Student: The target is a DUF2190 family protein from Planctomycetales bacterium.

Target sequence: MSLTTFRQTGDLIDYTPSGAASAGDIVVQSELVGQVVADLAAGQKGALRIEGVITAPKLSSDEVDIGDVLYWDAGNSRCTTTASTHKIMGKAVSAAGSGATSVDVKLTPQMLTPSA

Starting minibinder: SKKPEIMAKVYEVYKGPNPDYVYGMMEGVIDLIEEGASPEEIEALIREKMAIYKRDGVSVKEVAEDTIEIIENHLEHYFEEFGAVKEVLKKFVQ

Tutor: Every structure and binding outcome we discuss is a computational prediction rather than a measurement.

Student: The first candidate changes the binder from A to K at position 37, in a loop, and F to A at position 79, in helix 5. Neither original residue has a steady target contact. What happens?

Tutor: Predicted binding is improved, so both mutations enter the baseline, the best design so far. The new residues make no steady contact either, leaving the gain unexplained, and we cannot say which mutation is responsible.

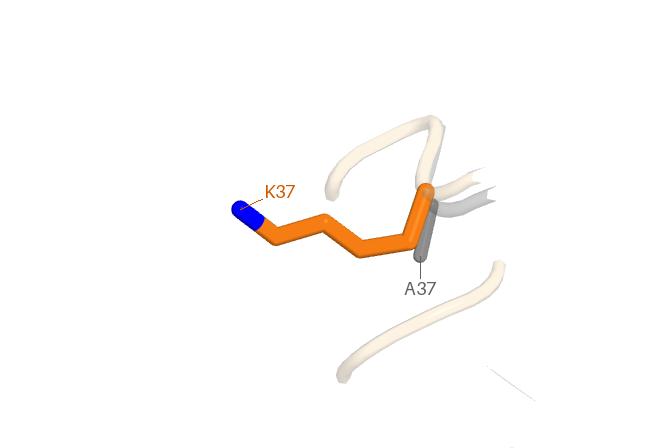
A to K at position 37, with no target residue close enough to draw; close-ups show old side chains in gray, new ones in orange and target residues in blue. These views use one predicted model apiece and draw its polar contacts as dashes; some don't hold up in repeat predictions, and the text doesn't count them.

Student: What about R to H at position 55, in helix 3? The arginine rests against target G19, A21 and D25, forms a salt bridge with D25, and hydrogen-bonds with the target at S18 and I26.

Tutor: Predicted binding is greatly reduced, and the candidate cannot be placed reliably on the target. Histidine is shorter and mostly uncharged, so it probably cannot replace arginine's reach or its pairing with the acidic side chain.

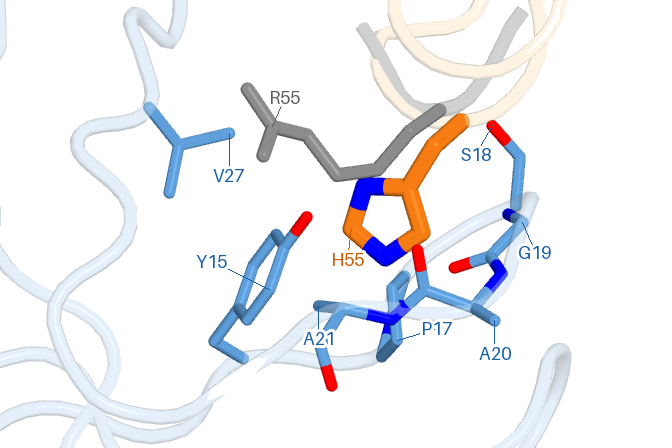
R to H at position 55, laid onto the earlier pose beside target S18, G19, A21 and V27.

Student: And Y to R at position 11? That helix 1 tyrosine has no lasting contact with the target.

Tutor: This improves predicted binding and joins the baseline. R11 also lacks a steady contact, but binder R55 gains a hydrogen bond to the backbone of target A20. Any benefit seems indirect, and the contacts do not show how it arises.

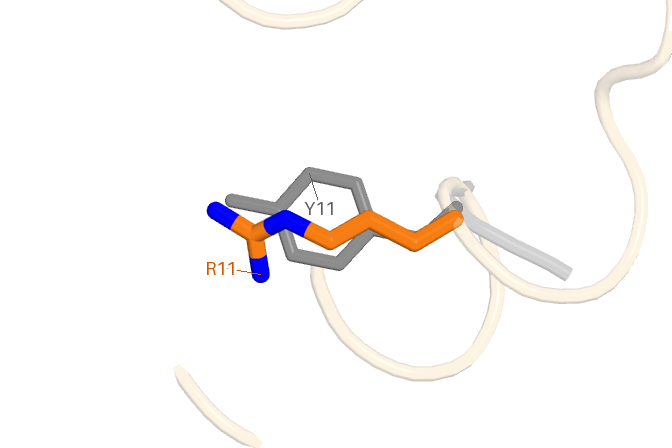
Y to R at position 11, with no target residue near enough to draw.

Student: In helix 2, binder D20 sits against target T85 and H86 and hydrogen-bonds to both. What does D to Q at position 20 do?

Tutor: It sharply reduces predicted binding. Glutamine only grazes those residues and their neighbors, and both hydrogen bonds disappear. Aspartate's short, negatively charged side chain probably fits this loop in a way that a longer, neutral amide does not.

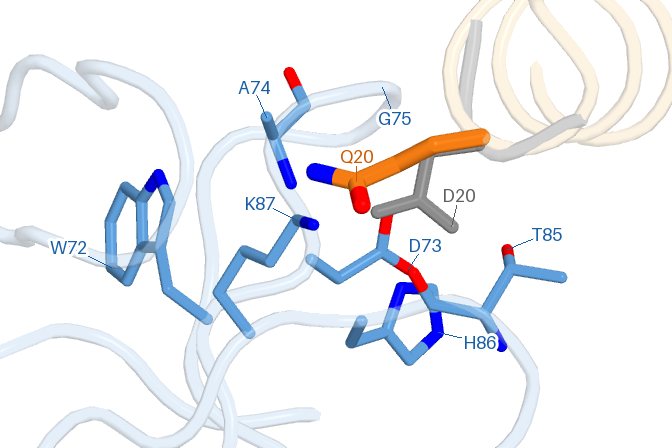
D to Q at position 20, near target W72, A74, T85, H86 and K87.

Student: How does K to L at position 49 fare? This helix 3 lysine hydrogen-bonds to target N76 and the backbone of G75.

Tutor: Predicted binding is heavily reduced, with no dependable bound arrangement. Leucine's side chain cannot donate hydrogen bonds, so it likely leaves this polar target loop without a partner it needs.

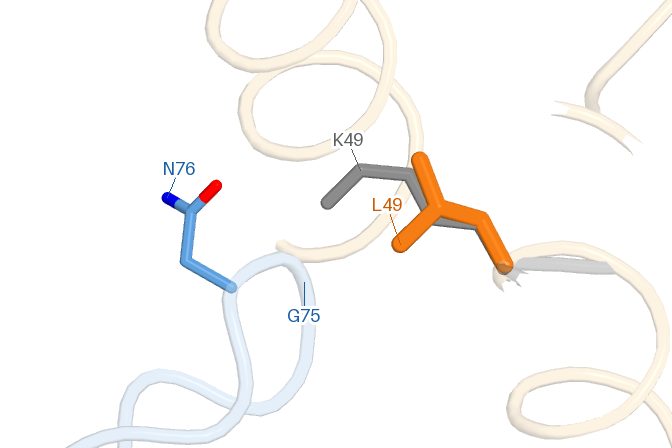
K to L at position 49, overlaid on the earlier pose with target G75 and N76.

Student: Take I to V at position 52, also in helix 3, where isoleucine just brushes target A74 and S77.

Tutor: Predicted binding is essentially unchanged, so the baseline keeps isoleucine. Valine brushes the same two residues, suggesting that the extra carbon contributes little.

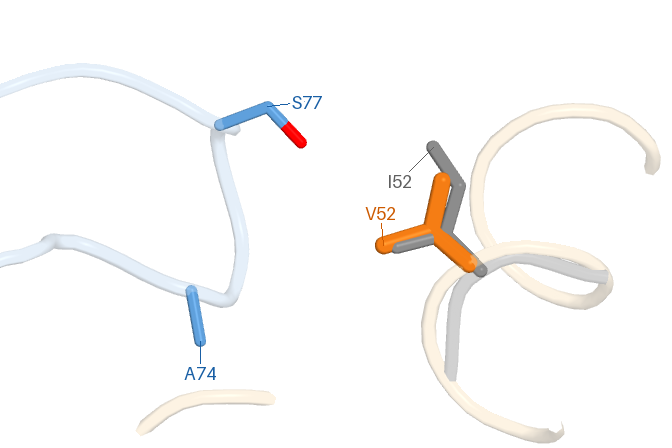
I to V at position 52, beside target A74 and S77.

Student: Suppose we combine Y to A at position 21 with I to Y at position 52. The helix 2 tyrosine leans on target A74, while the isoleucine skims A74 and S77.

Tutor: The pair greatly reduces predicted binding, and the binder's placement becomes uncertain. Removing one ring may leave a gap, and adding another may crowd the interface, but this candidate cannot separate those effects.

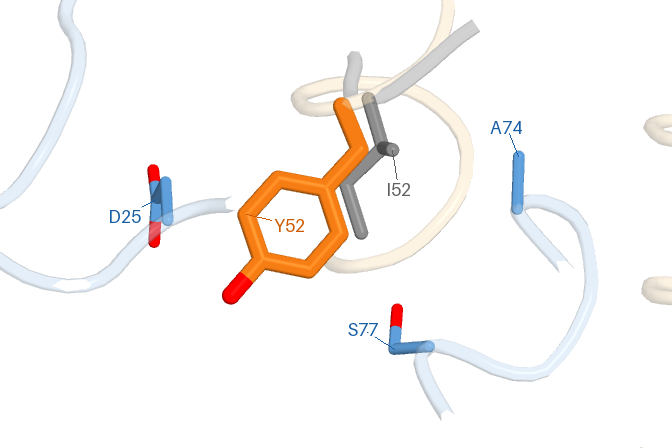
I to Y at position 52, with target D25, A74 and S77.

Student: What about I to N at position 52 with I to L at position 70? The first isoleucine lightly touches target A74 and S77; the second, in helix 4, has no steady contact.

Tutor: Predicted binding stays about the same, and neither mutation is kept. N52 hydrogen-bonds to target S77, L70 remains out of steady contact, and binder R55 loses its close packing with target D25. These changes may offset each other, so an added hydrogen bond need not mean a gain.

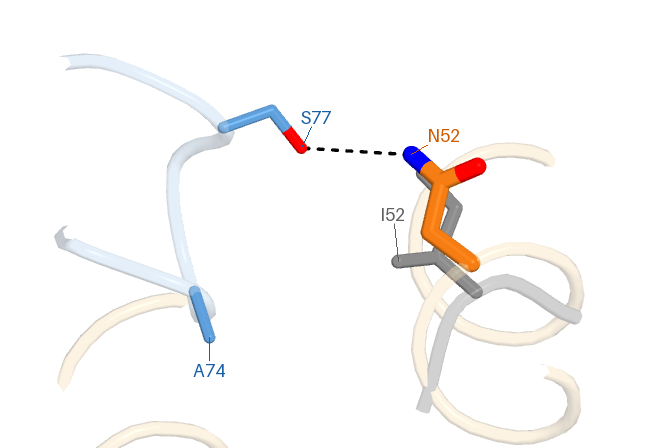
I to N at position 52, next to target A74 and S77.

Student: Consider D to T at position 20 and G to H at position 24, both in helix 2. The aspartate bonds to target T85 and H86, and the glycine grazes G75 and N76.

Tutor: There is a large reduction in predicted binding, and no trustworthy pose emerges. Threonine may be unable to reproduce aspartate's bonds, or histidine may need room that only glycine leaves. Either could be responsible.

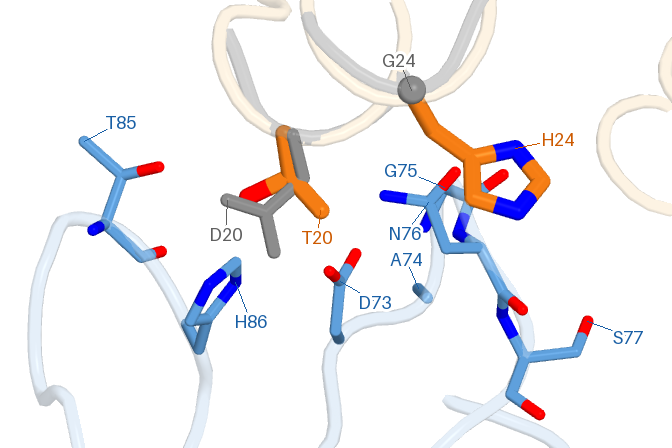
D to T at position 20 and G to H at position 24, laid onto the earlier pose near target G75, N76, T85 and H86.

Student: What does Y to P at position 21 do, given that tyrosine's contact with target A74?

Tutor: Predicted binding is strongly reduced, and the binder finds no clear seat. Proline removes the ring and may also distort helix 2. The earlier candidate with alanine here fares similarly, which is consistent with the ring mattering, though neither proves it.

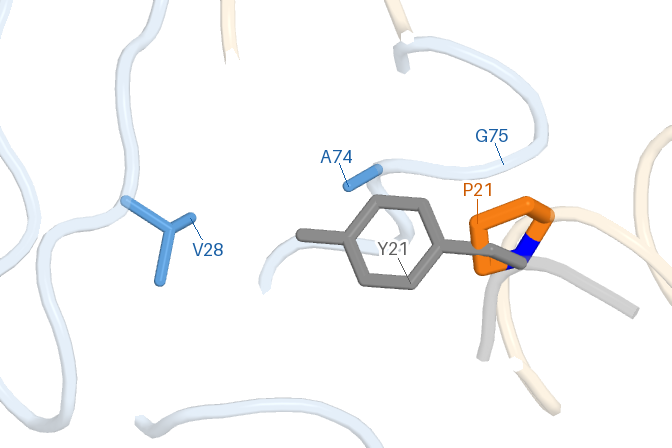
Y to P at position 21, near target V28, A74 and G75.

Student: In helix 3, binder D56 lies against target V28 and hydrogen-bonds to its backbone. How about D to A at position 56?

Tutor: That reduces predicted binding, though less severely. Alanine makes no steady contact, and the binder also loses contacts from P19 to target T85, D20 to target H86, and K54 to target S18. Aspartate's hold on that strand may help seat the whole interface.

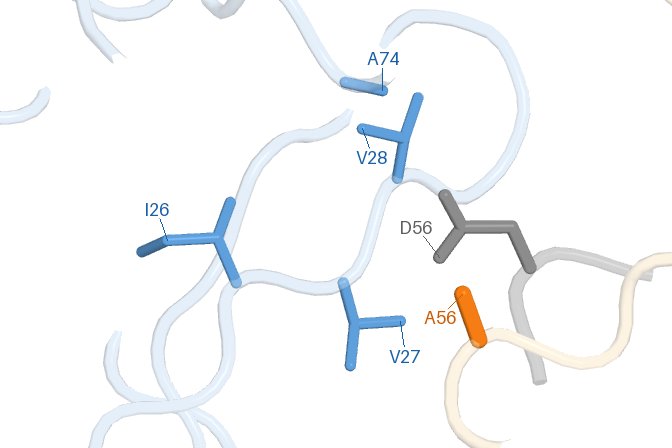
D to A at position 56, beside target I26, V27, V28 and A74.

Student: Another helix 2 pair is Y to M at position 23 and E to L at position 27. The tyrosine skims target T85. The glutamate hydrogen-bonds to target N76 and forms a salt bridge with R78, though it lies near the like-charged D73.

Tutor: Predicted binding is much reduced, with no reliable placement. Leucine would remove the repulsion but also both favorable polar interactions, which plausibly matter more. The methionine could share the blame.

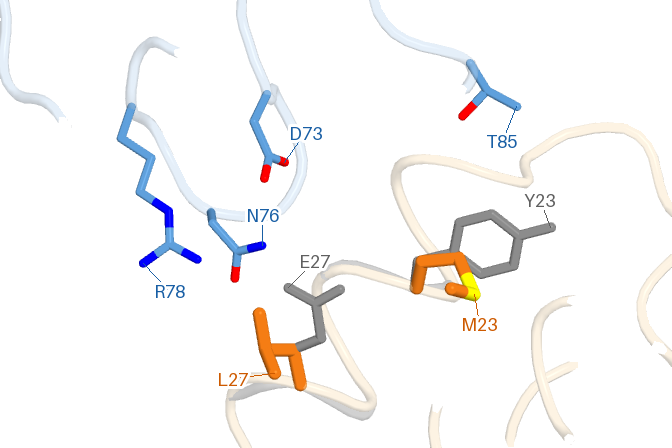
Y to M at position 23 and E to L at position 27, overlaid on the earlier pose with target D73, N76, R78 and T85.

Student: What follows from K to A at position 54? This helix 3 lysine bonds to target S18 through its own backbone.

Tutor: Predicted binding is improved, and A54 goes into the baseline. The hydrogen bond survives because it needs no side chain. Alanine favors helices and may steady this segment, although no new contact accounts for the gain.

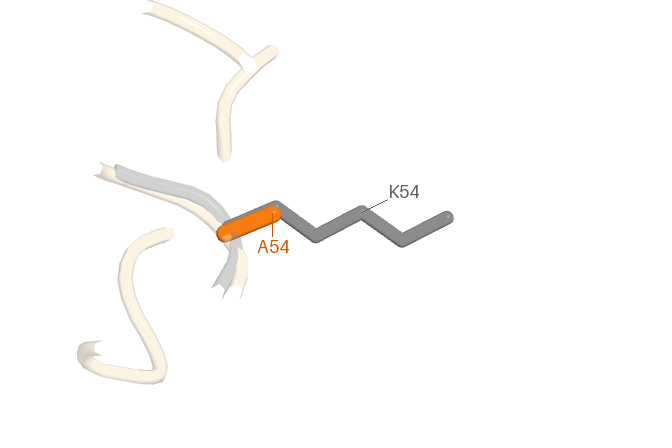
K to A at position 54, with no target residue close enough to show.

Student: Now take K to R at position 49 with A to Y at position 54. The lysine bonds to target G75 and N76, and the alanine's backbone to S18.

Tutor: Together they reduce predicted binding substantially. Yet those hydrogen bonds all persist, while R49 adds packing against target N76 and Y54 against target S18. The contacts do not explain the loss, though the extra bulk of either residue might strain the fit.

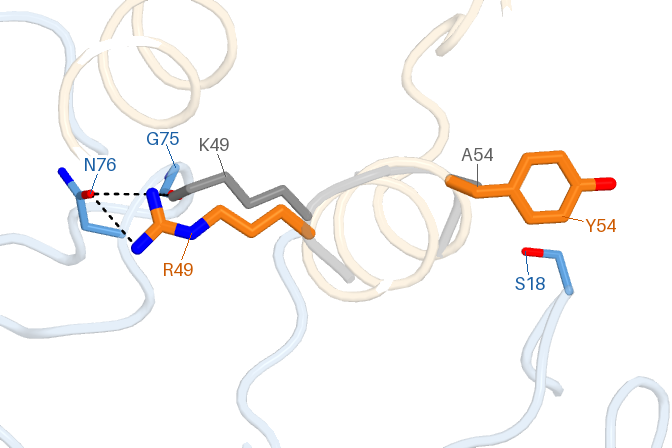
K to R at position 49 and A to Y at position 54, with target S18, G75 and N76.

Student: What about P to E at position 19 and D to S at position 56? The helix 2 proline rests on target T85, and the aspartate holds V28.

Tutor: Predicted binding is reduced by a wide margin. E19 still meets target T85, but S56 merely grazes target I26. Binder A54 loses its bond to target S18, and binder R55 loses target A20 and A21. This echoes the loosening with alanine at 56, though the glutamate may contribute.

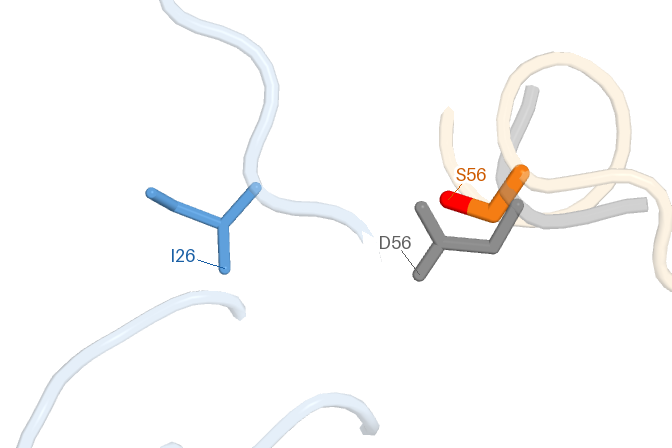
D to S at position 56 near target I26, with the old binder laid onto the new pose.

Student: And D to E at position 20 with R to V at position 55? The aspartate bonds to target T85 and H86. The arginine lies along target G19 and A21, bonds to A20 and pairs with D25.

Tutor: A steep reduction in predicted binding results. E20 keeps both bonds and adds one to target A74, but approaches the negative charge of target D73. Binder Y23 now rests on target T85. V55 has only a backbone bond to target Y15. Losing arginine's network is a likely cause, perhaps compounded by the repulsion.

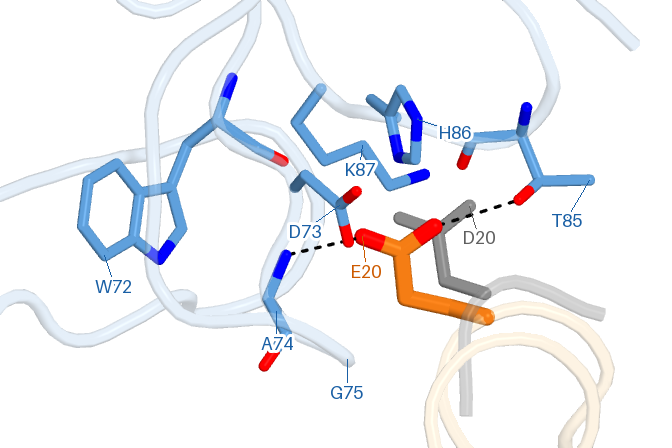
D to E at position 20, near target D73, A74, T85 and H86.

Student: How about D to S at position 20 and D to L at position 56? These aspartates hydrogen-bond to target T85 and H86, and to target V28, respectively.

Tutor: Predicted binding is greatly reduced. S20 only skims target A74, G75 and T85, and L56 skims target I26 and V27. Binder P19, A54 and R55 also lose contacts. Giving up two polar anchors probably loosens both helices' grip, though their shares are unknown.

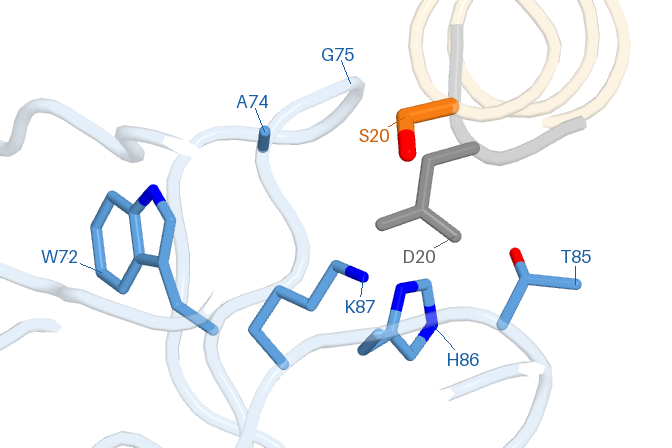
D to S at position 20, near target A74, G75, T85 and H86.

Student: What happens with P to H at position 19 and R to L at position 55? The proline touches target T85, and the arginine engages target G19, A20, A21 and D25.

Tutor: Here predicted binding is markedly reduced. H19 adds a hydrogen bond to target T85, while binder D20 loses packing against target H86. L55 still covers target G19 and A21, but the salt bridge and A20 bond are gone. Nonpolar contact seems a poor substitute for arginine's charge, although the histidine's effect is not isolated.

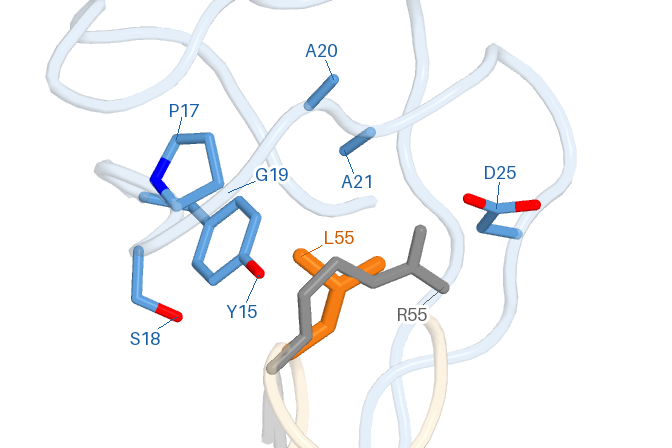
R to L at position 55, beside target G19, A20, A21 and D25.

Student: Which design is best overall, and what does this target want?

Tutor: The best carries A to K at position 37, F to A at position 79, Y to R at position 11 and K to A at position 54. Its predicted binding is greatly improved over the start, and its interface is modelled with confidence.

Final sequence: SKKPEIMAKVREVYKGPNPDYVYGMMEGVIDLIEEGKSPEEIEALIREKMAIYARDGVSVKEVAEDTIEIIENHLEHYAEEFGAVKEVLKKFVQ

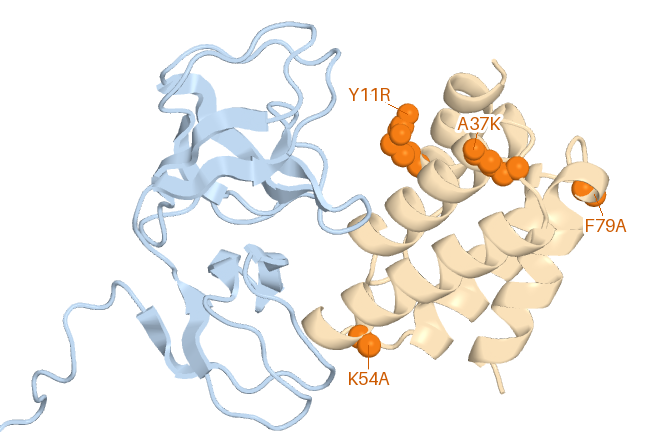
The final complex, with the target pale blue, the binder pale orange and side chains that differ from the start as orange spheres.

Tutor: The predictions favor preserving the charged anchors on binder helices 2 and 3: a long, positive R55 against target D25, a short, acidic D20 at target T85 and H86, K49 donating hydrogen bonds to target G75 and N76, and D56 meeting the backbone of target V28.

They also favor keeping binder Y21 against target A74 and, less certainly, E27 at target N76 and P19 at target T85. Binder Y53 contacts target G75 but is never varied. Position 54 does well with a small side chain, and position 52 tolerates valine or asparagine.

Avoid neutral replacements for the anchors and proline at 21, and be wary of bulk at 24, 49, 52 and 54, although that evidence comes from paired mutations. Extra contacts alone do not ensure better predicted binding: the gains here all come from side chains that make no steady contact with the target.